Editing a nanobody against a DUF7674 protein

The target is a DUF7674 domain-containing protein from Planctomycetia, possibly just one domain of it: MSAGREEFLSRLAANFPDVVAGFGPYSAGLLHCEVGDFRQATERAMDNGRLWEAERHFRLVAELLAVAGPELRNALEISYLEDLALGEFTPRGTEPCGSGCHGN

The starting binder is a 119-residue nanobody: QVQLVESGGGLVQAGGSLRLSCGASGTTDGIFLVGWYRQASGKQRELVASIGISGGTRYADSVKGRFTISRDNAKNTVYLQMNSLKPEDTAVYYCKAFQILGWRLVDYWGQGTQVTVSS

Predicted starting complex, target first:
């Protein structure tokens, strides 16, 4: 059985409950927004020098990608990996998720 | 380890076309994004176009409708088709690849290829 939104949220809550608690008020139910909020938590960890925490985030993403169904894979590739990579050169992490979520 | 090699640059008249290639070799598993960047003399390097592992593309506003990024997975090559070239497109063009390797995010740059558009 491939992993979807429910598995993503379950594993995120189990491993990083503070990340889930910090989701934006309009992210619930919008997978790309929820994944984007996770990416922003990773960006904050990196910006604050908590590289071991960012490493744990990356490990979860890699594990999920190994089993992800199409919708979760798309969200992780676009709203996590690509946006993280592009944010280094085009800083997008300062905009609210509700104004610019992918796929919604 | 990934090595990126750009090719296809050159001198072209305004209104003309060029096709850049970015060939990747080495351990390419985990590459999830390839982007073309350019740097004009005296300016900062800027993103021109990118293509993700699922085929999604992004373009800078200055090149939308004129440039097309594409990928040939069998050849491990990403292309930038540049049409309707303007003198303002003159720059060194670089490809960049992003790879997730285990739990690490790493990136690689090519050495660049010069594009010169004469009026």
């Amino acid at each position: 059985m491939s992993a979807g939104r429910e598995e993503f949220l379950s594993r995120l809550a189990a491993n990083f409950p503070d990340v889930v608690a910090g989701f934006g008020p309009y992210s619930a139910g919008l997978l790309h927004c929820e994944v984007g909020d996770f990416r922003q938590a990773t960006e904050r960890a990196m910006d604050n020098g908590r590289l071991w925490e960012a490493e744990r985030h990356f490990r979860l993403v890699a594990e999920l990608l190994a089993v992800a169904g199409p919708e979760l894979r798309n969200a992780l590739e676009i709203s996590y990996l690509e946006d993280l990579a592009l944010g280094e050169f085009t800083p997008r992490g300062t905009e609210p998720c509700g104004s610019g979520c992918h796929g919604n | 380890q990934v090595q990126l090699v750009e090719s296809g640059g050159g001198l072209v008249q305004a209104g003309g076309s060029l096709r850049l290639s970015c060939g990747a070799s080495g351990t390419t598993d985990g590459i999830f994004l390839v982007g073309w960047y350019r740097q004009a003399s005296g300016k900062q390097r800027e993103l021109v176009a990118s293509i993700g592992i699922s085929g999604g593309t992004r373009y800078a506003d200055s090149v939308k409708g004129r440039f097309t990024i594409s990928r040939d997975n069998a050849k491990n090559t990403v292309y930038l088709q540049m049409n309707s070239l303007k003198p303002e497109d003159t720059a060194v063009y670089y490809c960049k690849a992003f790879q997730i390797l285990g739990w690490r995010l790493v990136d690689y740059w090519g050495q660049g290829t010069q594009v010169t558009v004469s009026s």

The site is mostly helical. One stretch of the target presents E55, F58, R59 and A62, another runs from E77 to L86 and mixes acidic with hydrophobic side chains, and a loop carries F89 and P91. Numbering is sequential along each chain, with no antibody scheme applied.

All structures and binding outcomes here are computed, and none has been checked by experiment. At each step a script makes a swap or two in the baseline, the best design so far.

Introduced into the binder's CDR3, F98R gives a lower predicted affinity. The phenylalanine lies against the target's A85 and F89, while the arginine variant has no reliable pose. A long, charged side chain may be a poor fit for that nonpolar patch, and F98 stays.

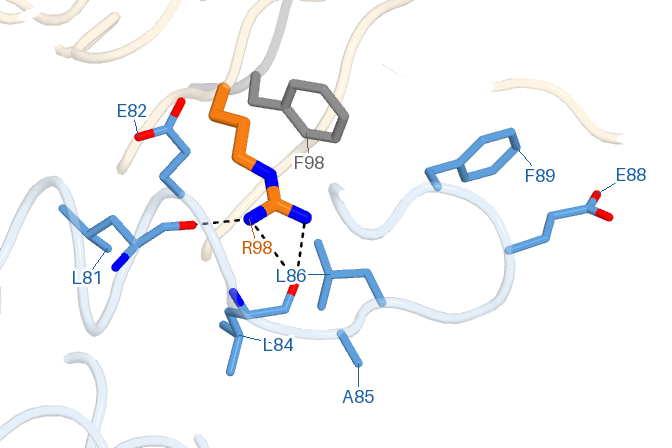
F98R near the target's A85, E88 and F89, with the old side chain gray, the new one orange and target residues blue. Here and below, any dashes link polar atoms that lie close in one sampled model; only those that persist from model to model count as bonds in the text.

F32Q, in CDR1, probably leaves the binder holding less tightly, according to the prediction. F32 covers the target's L81, E82 and A85, and with glutamine the binding position becomes uncertain. An amide presumably cannot replace the ring's broad hydrophobic face. The baseline is unchanged.

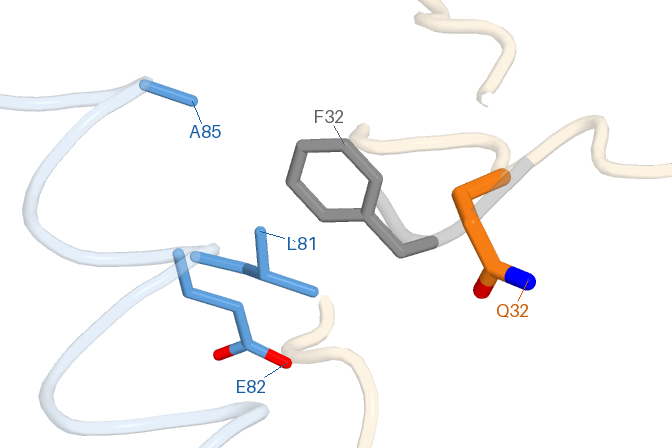
F32Q laid onto the earlier pose, beside the target's L81, E82 and A85.

The predicted binding outlook for F98T is neutral. Threonine keeps the contact with the target's A85 but loses F89. Elsewhere, the binder's L105 reaches the target's F58, and the binder's R58 loses its salt bridge to E82. The ring appears dispensable, but a tie leaves F98 in place.

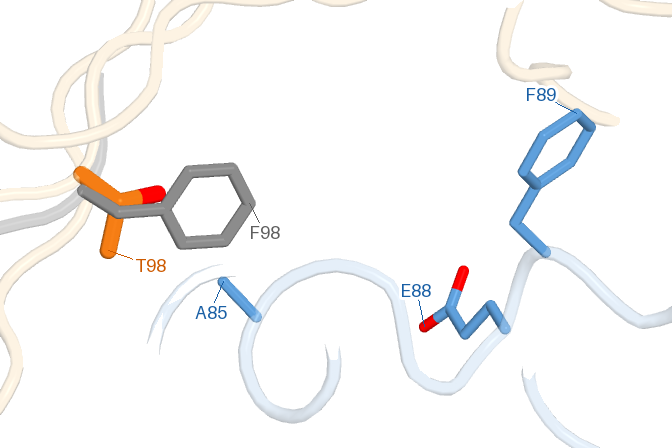
F98T with the target's A85, E88 and F89.

With S54W and R58L together in CDR2, the binder is predicted to grip worse. In the baseline, S54 hydrogen-bonds to the target's E77, while R58 forms salt bridges with E82 and D83 and rests on L86. The variant has no dependable pose. Either swap could be responsible, and neither is kept.

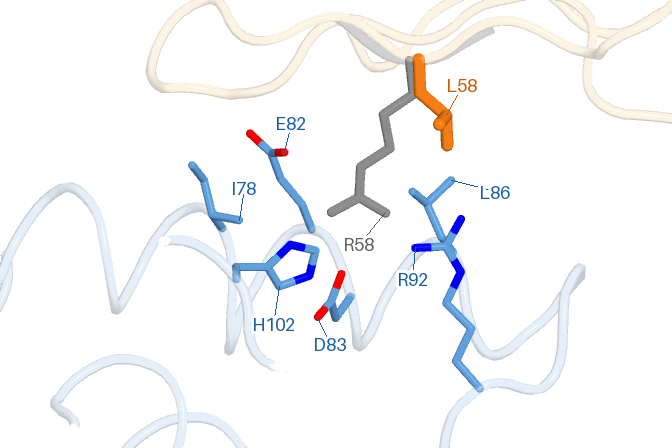
R58L laid onto the earlier pose, near the target's E82, D83, L86 and R92.

Predicted binding after F98L deteriorates. Leucine looks like a mild replacement for a ring touching the target's A85 and F89, yet the variant cannot be placed with confidence. Since threonine is tolerated, hydrophobicity alone seems a poor guide to this position. F98 remains.

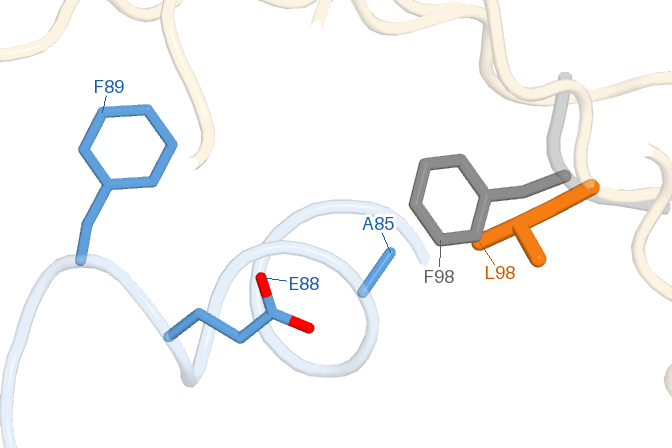
F98L with the target's A85, E88 and F89.

Introduced together, G52L in CDR2 and L105Y in CDR3 give an improved predicted affinity. Glycine only grazes the target's E82, whereas leucine lies against both E77 and E82, whose carbon stems offer some nonpolar surface. Tyrosine keeps the old contact with L84 and adds the target's F58.

The pose shifts too. The binder's R58 settles against E82 and I100 meets the target's F58, while Y37 leaves F89 and I53 leaves E77. Fuller packing plausibly explains the gain, though neither swap can take the credit alone. Both enter the baseline.

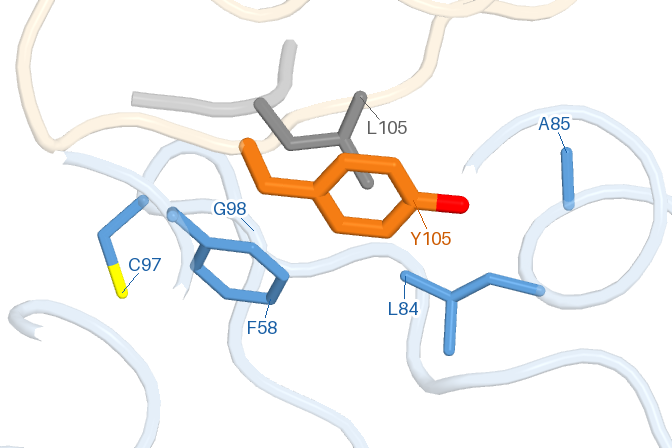
L105Y near the target's F58, L84 and A85.

I100A, in CDR3, is expected to leave the binder holding less tightly. The isoleucine sits against the target's F58, V61 and L81, a wholly hydrophobic group, and the alanine variant finds no convincing pose. A lone methyl group is probably too small to fill the space, so I100 stays.

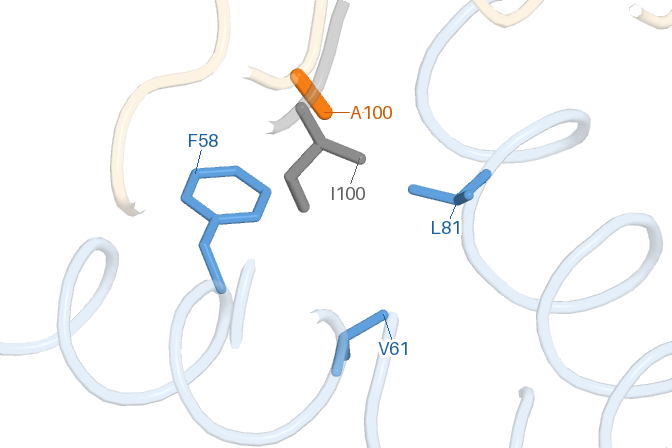
I100A with the target's F58, V61 and L81.

The predicted binding outlook for Y105R is strongly negative. Tyrosine rests on the target's F58 and L84, and with arginine there is no trustworthy pose. Those nonpolar neighbors likely suit a ring much better than a flexible, charged chain. Y105 is retained.

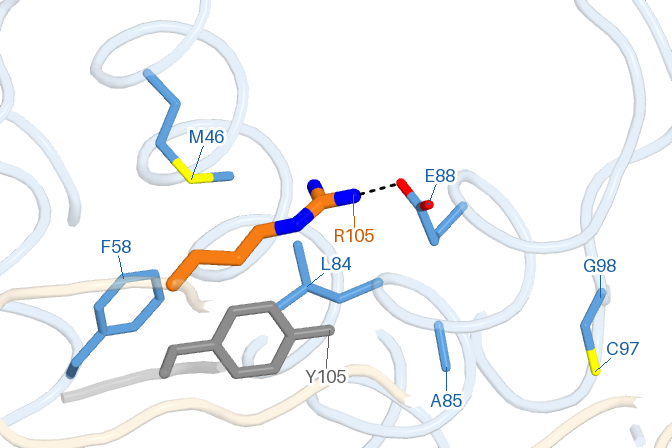
Y105R near the target's F58, L84 and E88.

With R58A, the binder is predicted to grip far worse. The arginine both lies along the target's E82 and forms a salt bridge with it. Alanine can supply neither the reach nor the charge, which may be why the pose becomes uncertain. The baseline keeps R58.

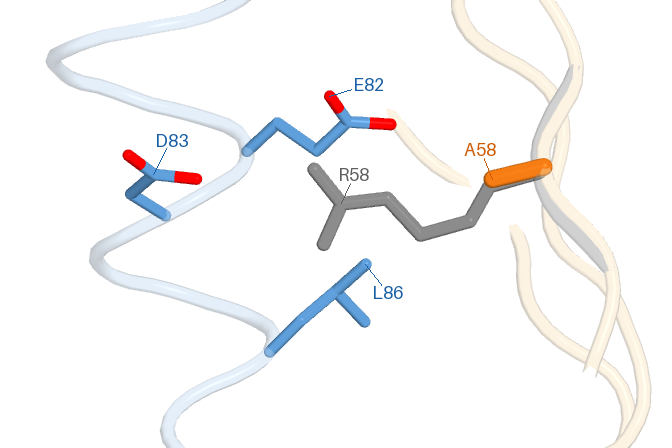
R58A laid onto the earlier pose, with the target's E82, D83 and L86.

Modelled binding after Y105H and V106S, both in CDR3, deteriorates sharply. Y105 contacts the target's F58 and L84, V106 has no consistent partner, and the variant lacks a reliable pose. Histidine may be too small and polar for the patch, but serine could also disturb the loop. Both are discarded.

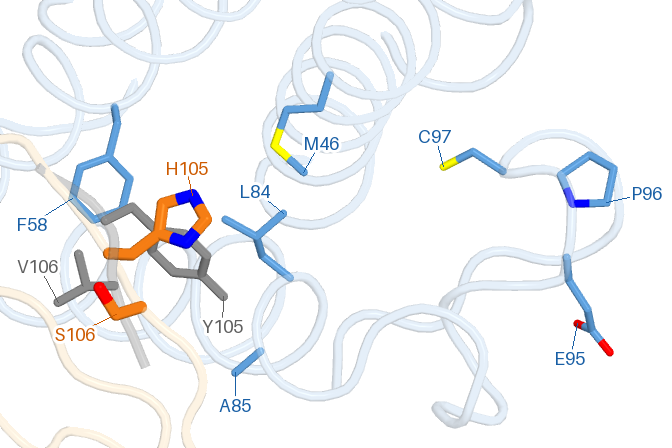
Y105H and V106S, with target residues including F58, L84 and A85.

Introduced into the binder, L52V gives a reduced predicted affinity. Leucine spans the target's E77 and E82, while valine leaves the pose in doubt. Being shorter and branched closer to the backbone, valine may fail to reach the same surface. L52 stays.

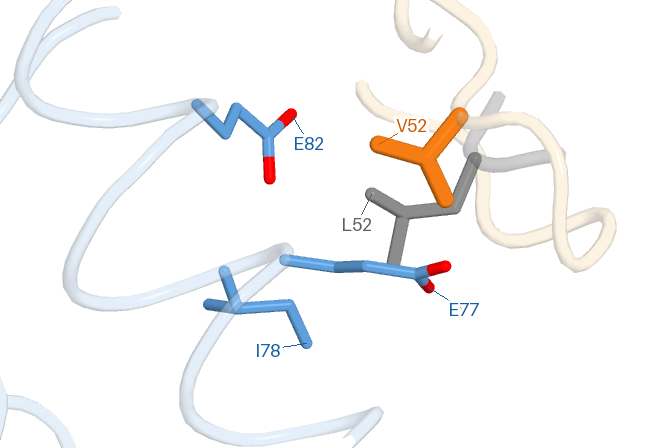
L52V with the target's E77, I78 and E82.

F98D is predicted to leave the binder holding far more tightly. In this baseline the phenylalanine touches the target's A85 and L86, and aspartate keeps only A85. The pose shifts, bringing the framework's Y37 onto F89 and both L47 and R58 onto P91. The binder's R58 gives up its packing against E82, and I100 leaves L81.

A short, polar side chain may let the binder settle against the target's loop. The contacts do not explain why an acid in particular helps beside such an acidic surface. D98 joins the baseline.

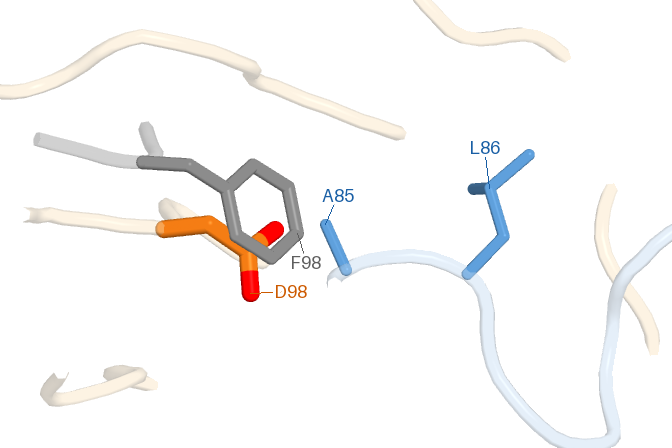
F98D with the target's A85 and L86.

The predicted binding outlook for D98Y is negative. Tyrosine still touches the target's A85, and the binder regains packing on E82 and L81. However, L47 and R58 lose P91, and K96 in CDR3 loses a hydrogen bond to the backbone of A85. This partial reversal suggests that a ring favors the earlier arrangement. D98 stays.

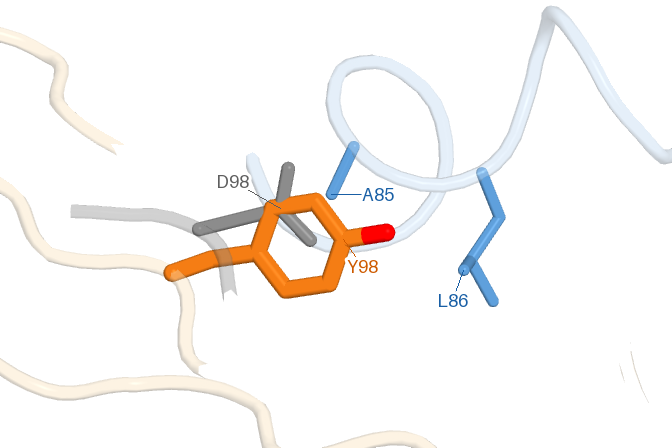
D98Y with the target's A85 and L86.

With L33I in CDR1, the binder is predicted to grip about the same. Leucine touches the target's L86, while isoleucine touches E82 and A85 instead. One hydrophobic contact surface seems to serve as well as the other, and the baseline keeps L33.

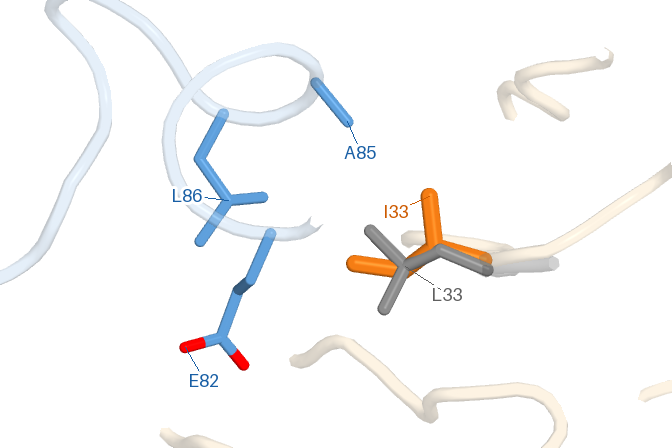
L33I with the target's E82, A85 and L86.

Predicted binding after G102N, in the binder's CDR3, improves. Neither residue has a consistent contact with the target, so the contacts offer no explanation. Replacing a flexible glycine might steady the loop, but that is conjecture. N102 is carried forward.

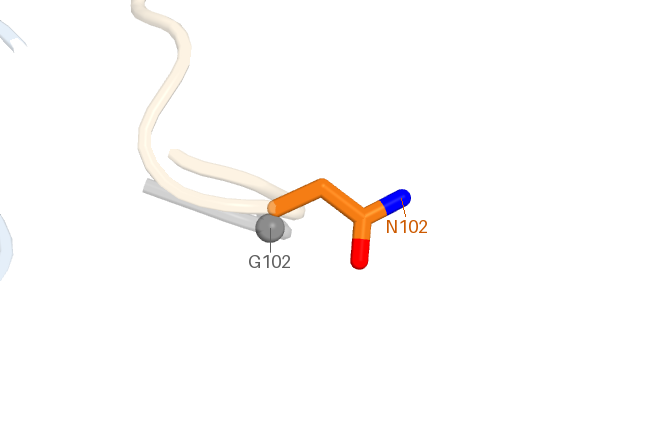
G102N, with no target residue close enough to be drawn.

Introduced into the binder, S54D gives a much lower predicted affinity. Serine hydrogen-bonds to the target's E77, and the aspartate variant has no convincing pose. The swap replaces a hydrogen-bond donor with a negative charge beside a glutamate, so repulsion is a likely cause. S54 remains.

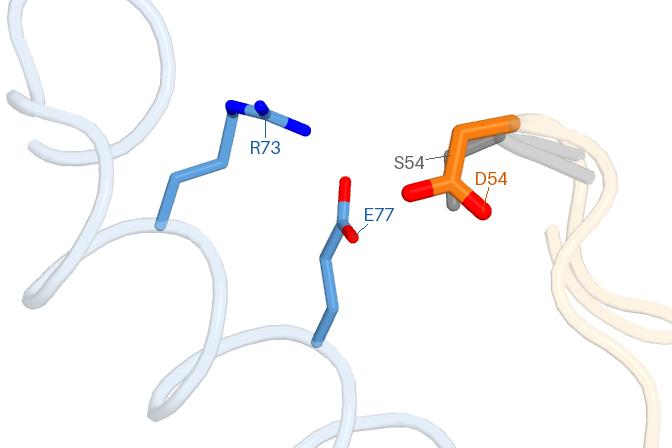
S54D laid onto the earlier pose, with the target's R73 and E77.

F32E is expected to leave the binder holding far less tightly. The ring covers the target's L81 and A85, and with glutamate no clear pose emerges. Alongside the glutamine result, this suggests that the patch needs nonpolar cover, with a buried charge especially costly. F32 is kept.

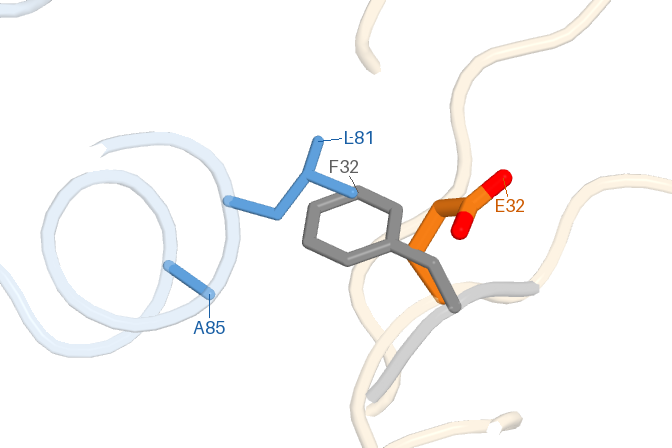
F32E laid onto the earlier pose, with the target's L81 and A85.

The predicted binding outlook for R58I is strongly negative. The arginine forms a salt bridge with the target's E82 and lies against L86 and P91, while the isoleucine variant cannot be placed reliably. Hydrophobic bulk apparently cannot stand in for a long, positive side chain. R58 stays.

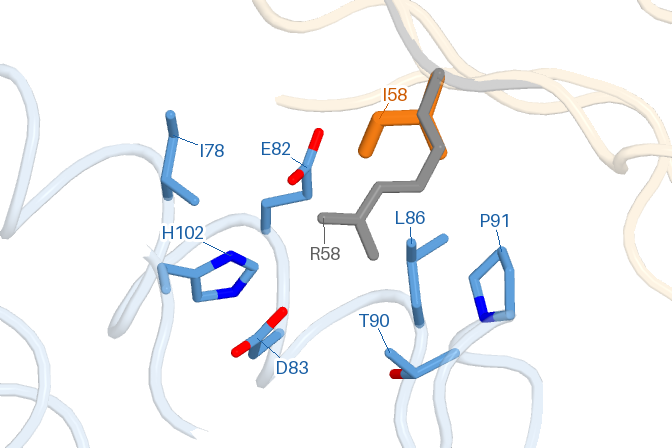
R58I laid onto the earlier pose, near the target's E82, D83, L86 and P91.

The best design overall carries G52L, F98D, G102N and L105Y. It has a confidently modelled interface and is predicted to bind far better than the start: QVQLVESGGGLVQAGGSLRLSCGASGTTDGIFLVGWYRQASGKQRELVASILISGGTRYADSVKGRFTISRDNAKNTVYLQMNSLKPEDTAVYYCKADQILNWRYVDYWGQGTQVTVSS

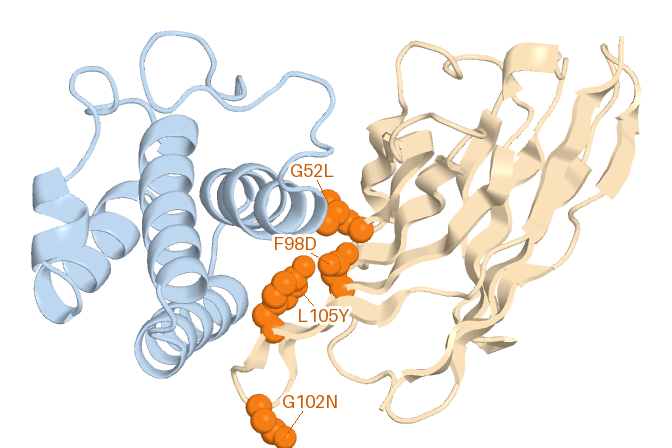
The final complex, with the target pale blue, the binder pale orange and side chains that differ from the start as orange spheres.

For this target, the predictions favor substantial hydrophobic side chains over the helical patches. The binder's F32 covers the target's L81 and A85, I100 and Y105 meet the target's F58, and leucine or isoleucine serves at binder position 33. Around the acidic residues, they favor a hydrogen-bond donor like S54 for E77, and both L52 and the positive R58 against E82.

At binder position 98, aspartate fares best, in a pose where the framework's Y37, R45 and L47 lie against the target's F89 and P91 and K96 bonds to the backbone of A85. Asparagine is preferred to glycine at binder position 102, for unclear reasons. The final model also puts the binder's W103 against E55, R59 and A62, and R104 in a salt bridge with E55, though neither position is varied here.

The changes to avoid, according to the predictions, are polar replacements for F32, arginine at 105, shorter side chains at 52 or 100, an acid at 54, a return to bulk at 98, and loss of the arginine at 58.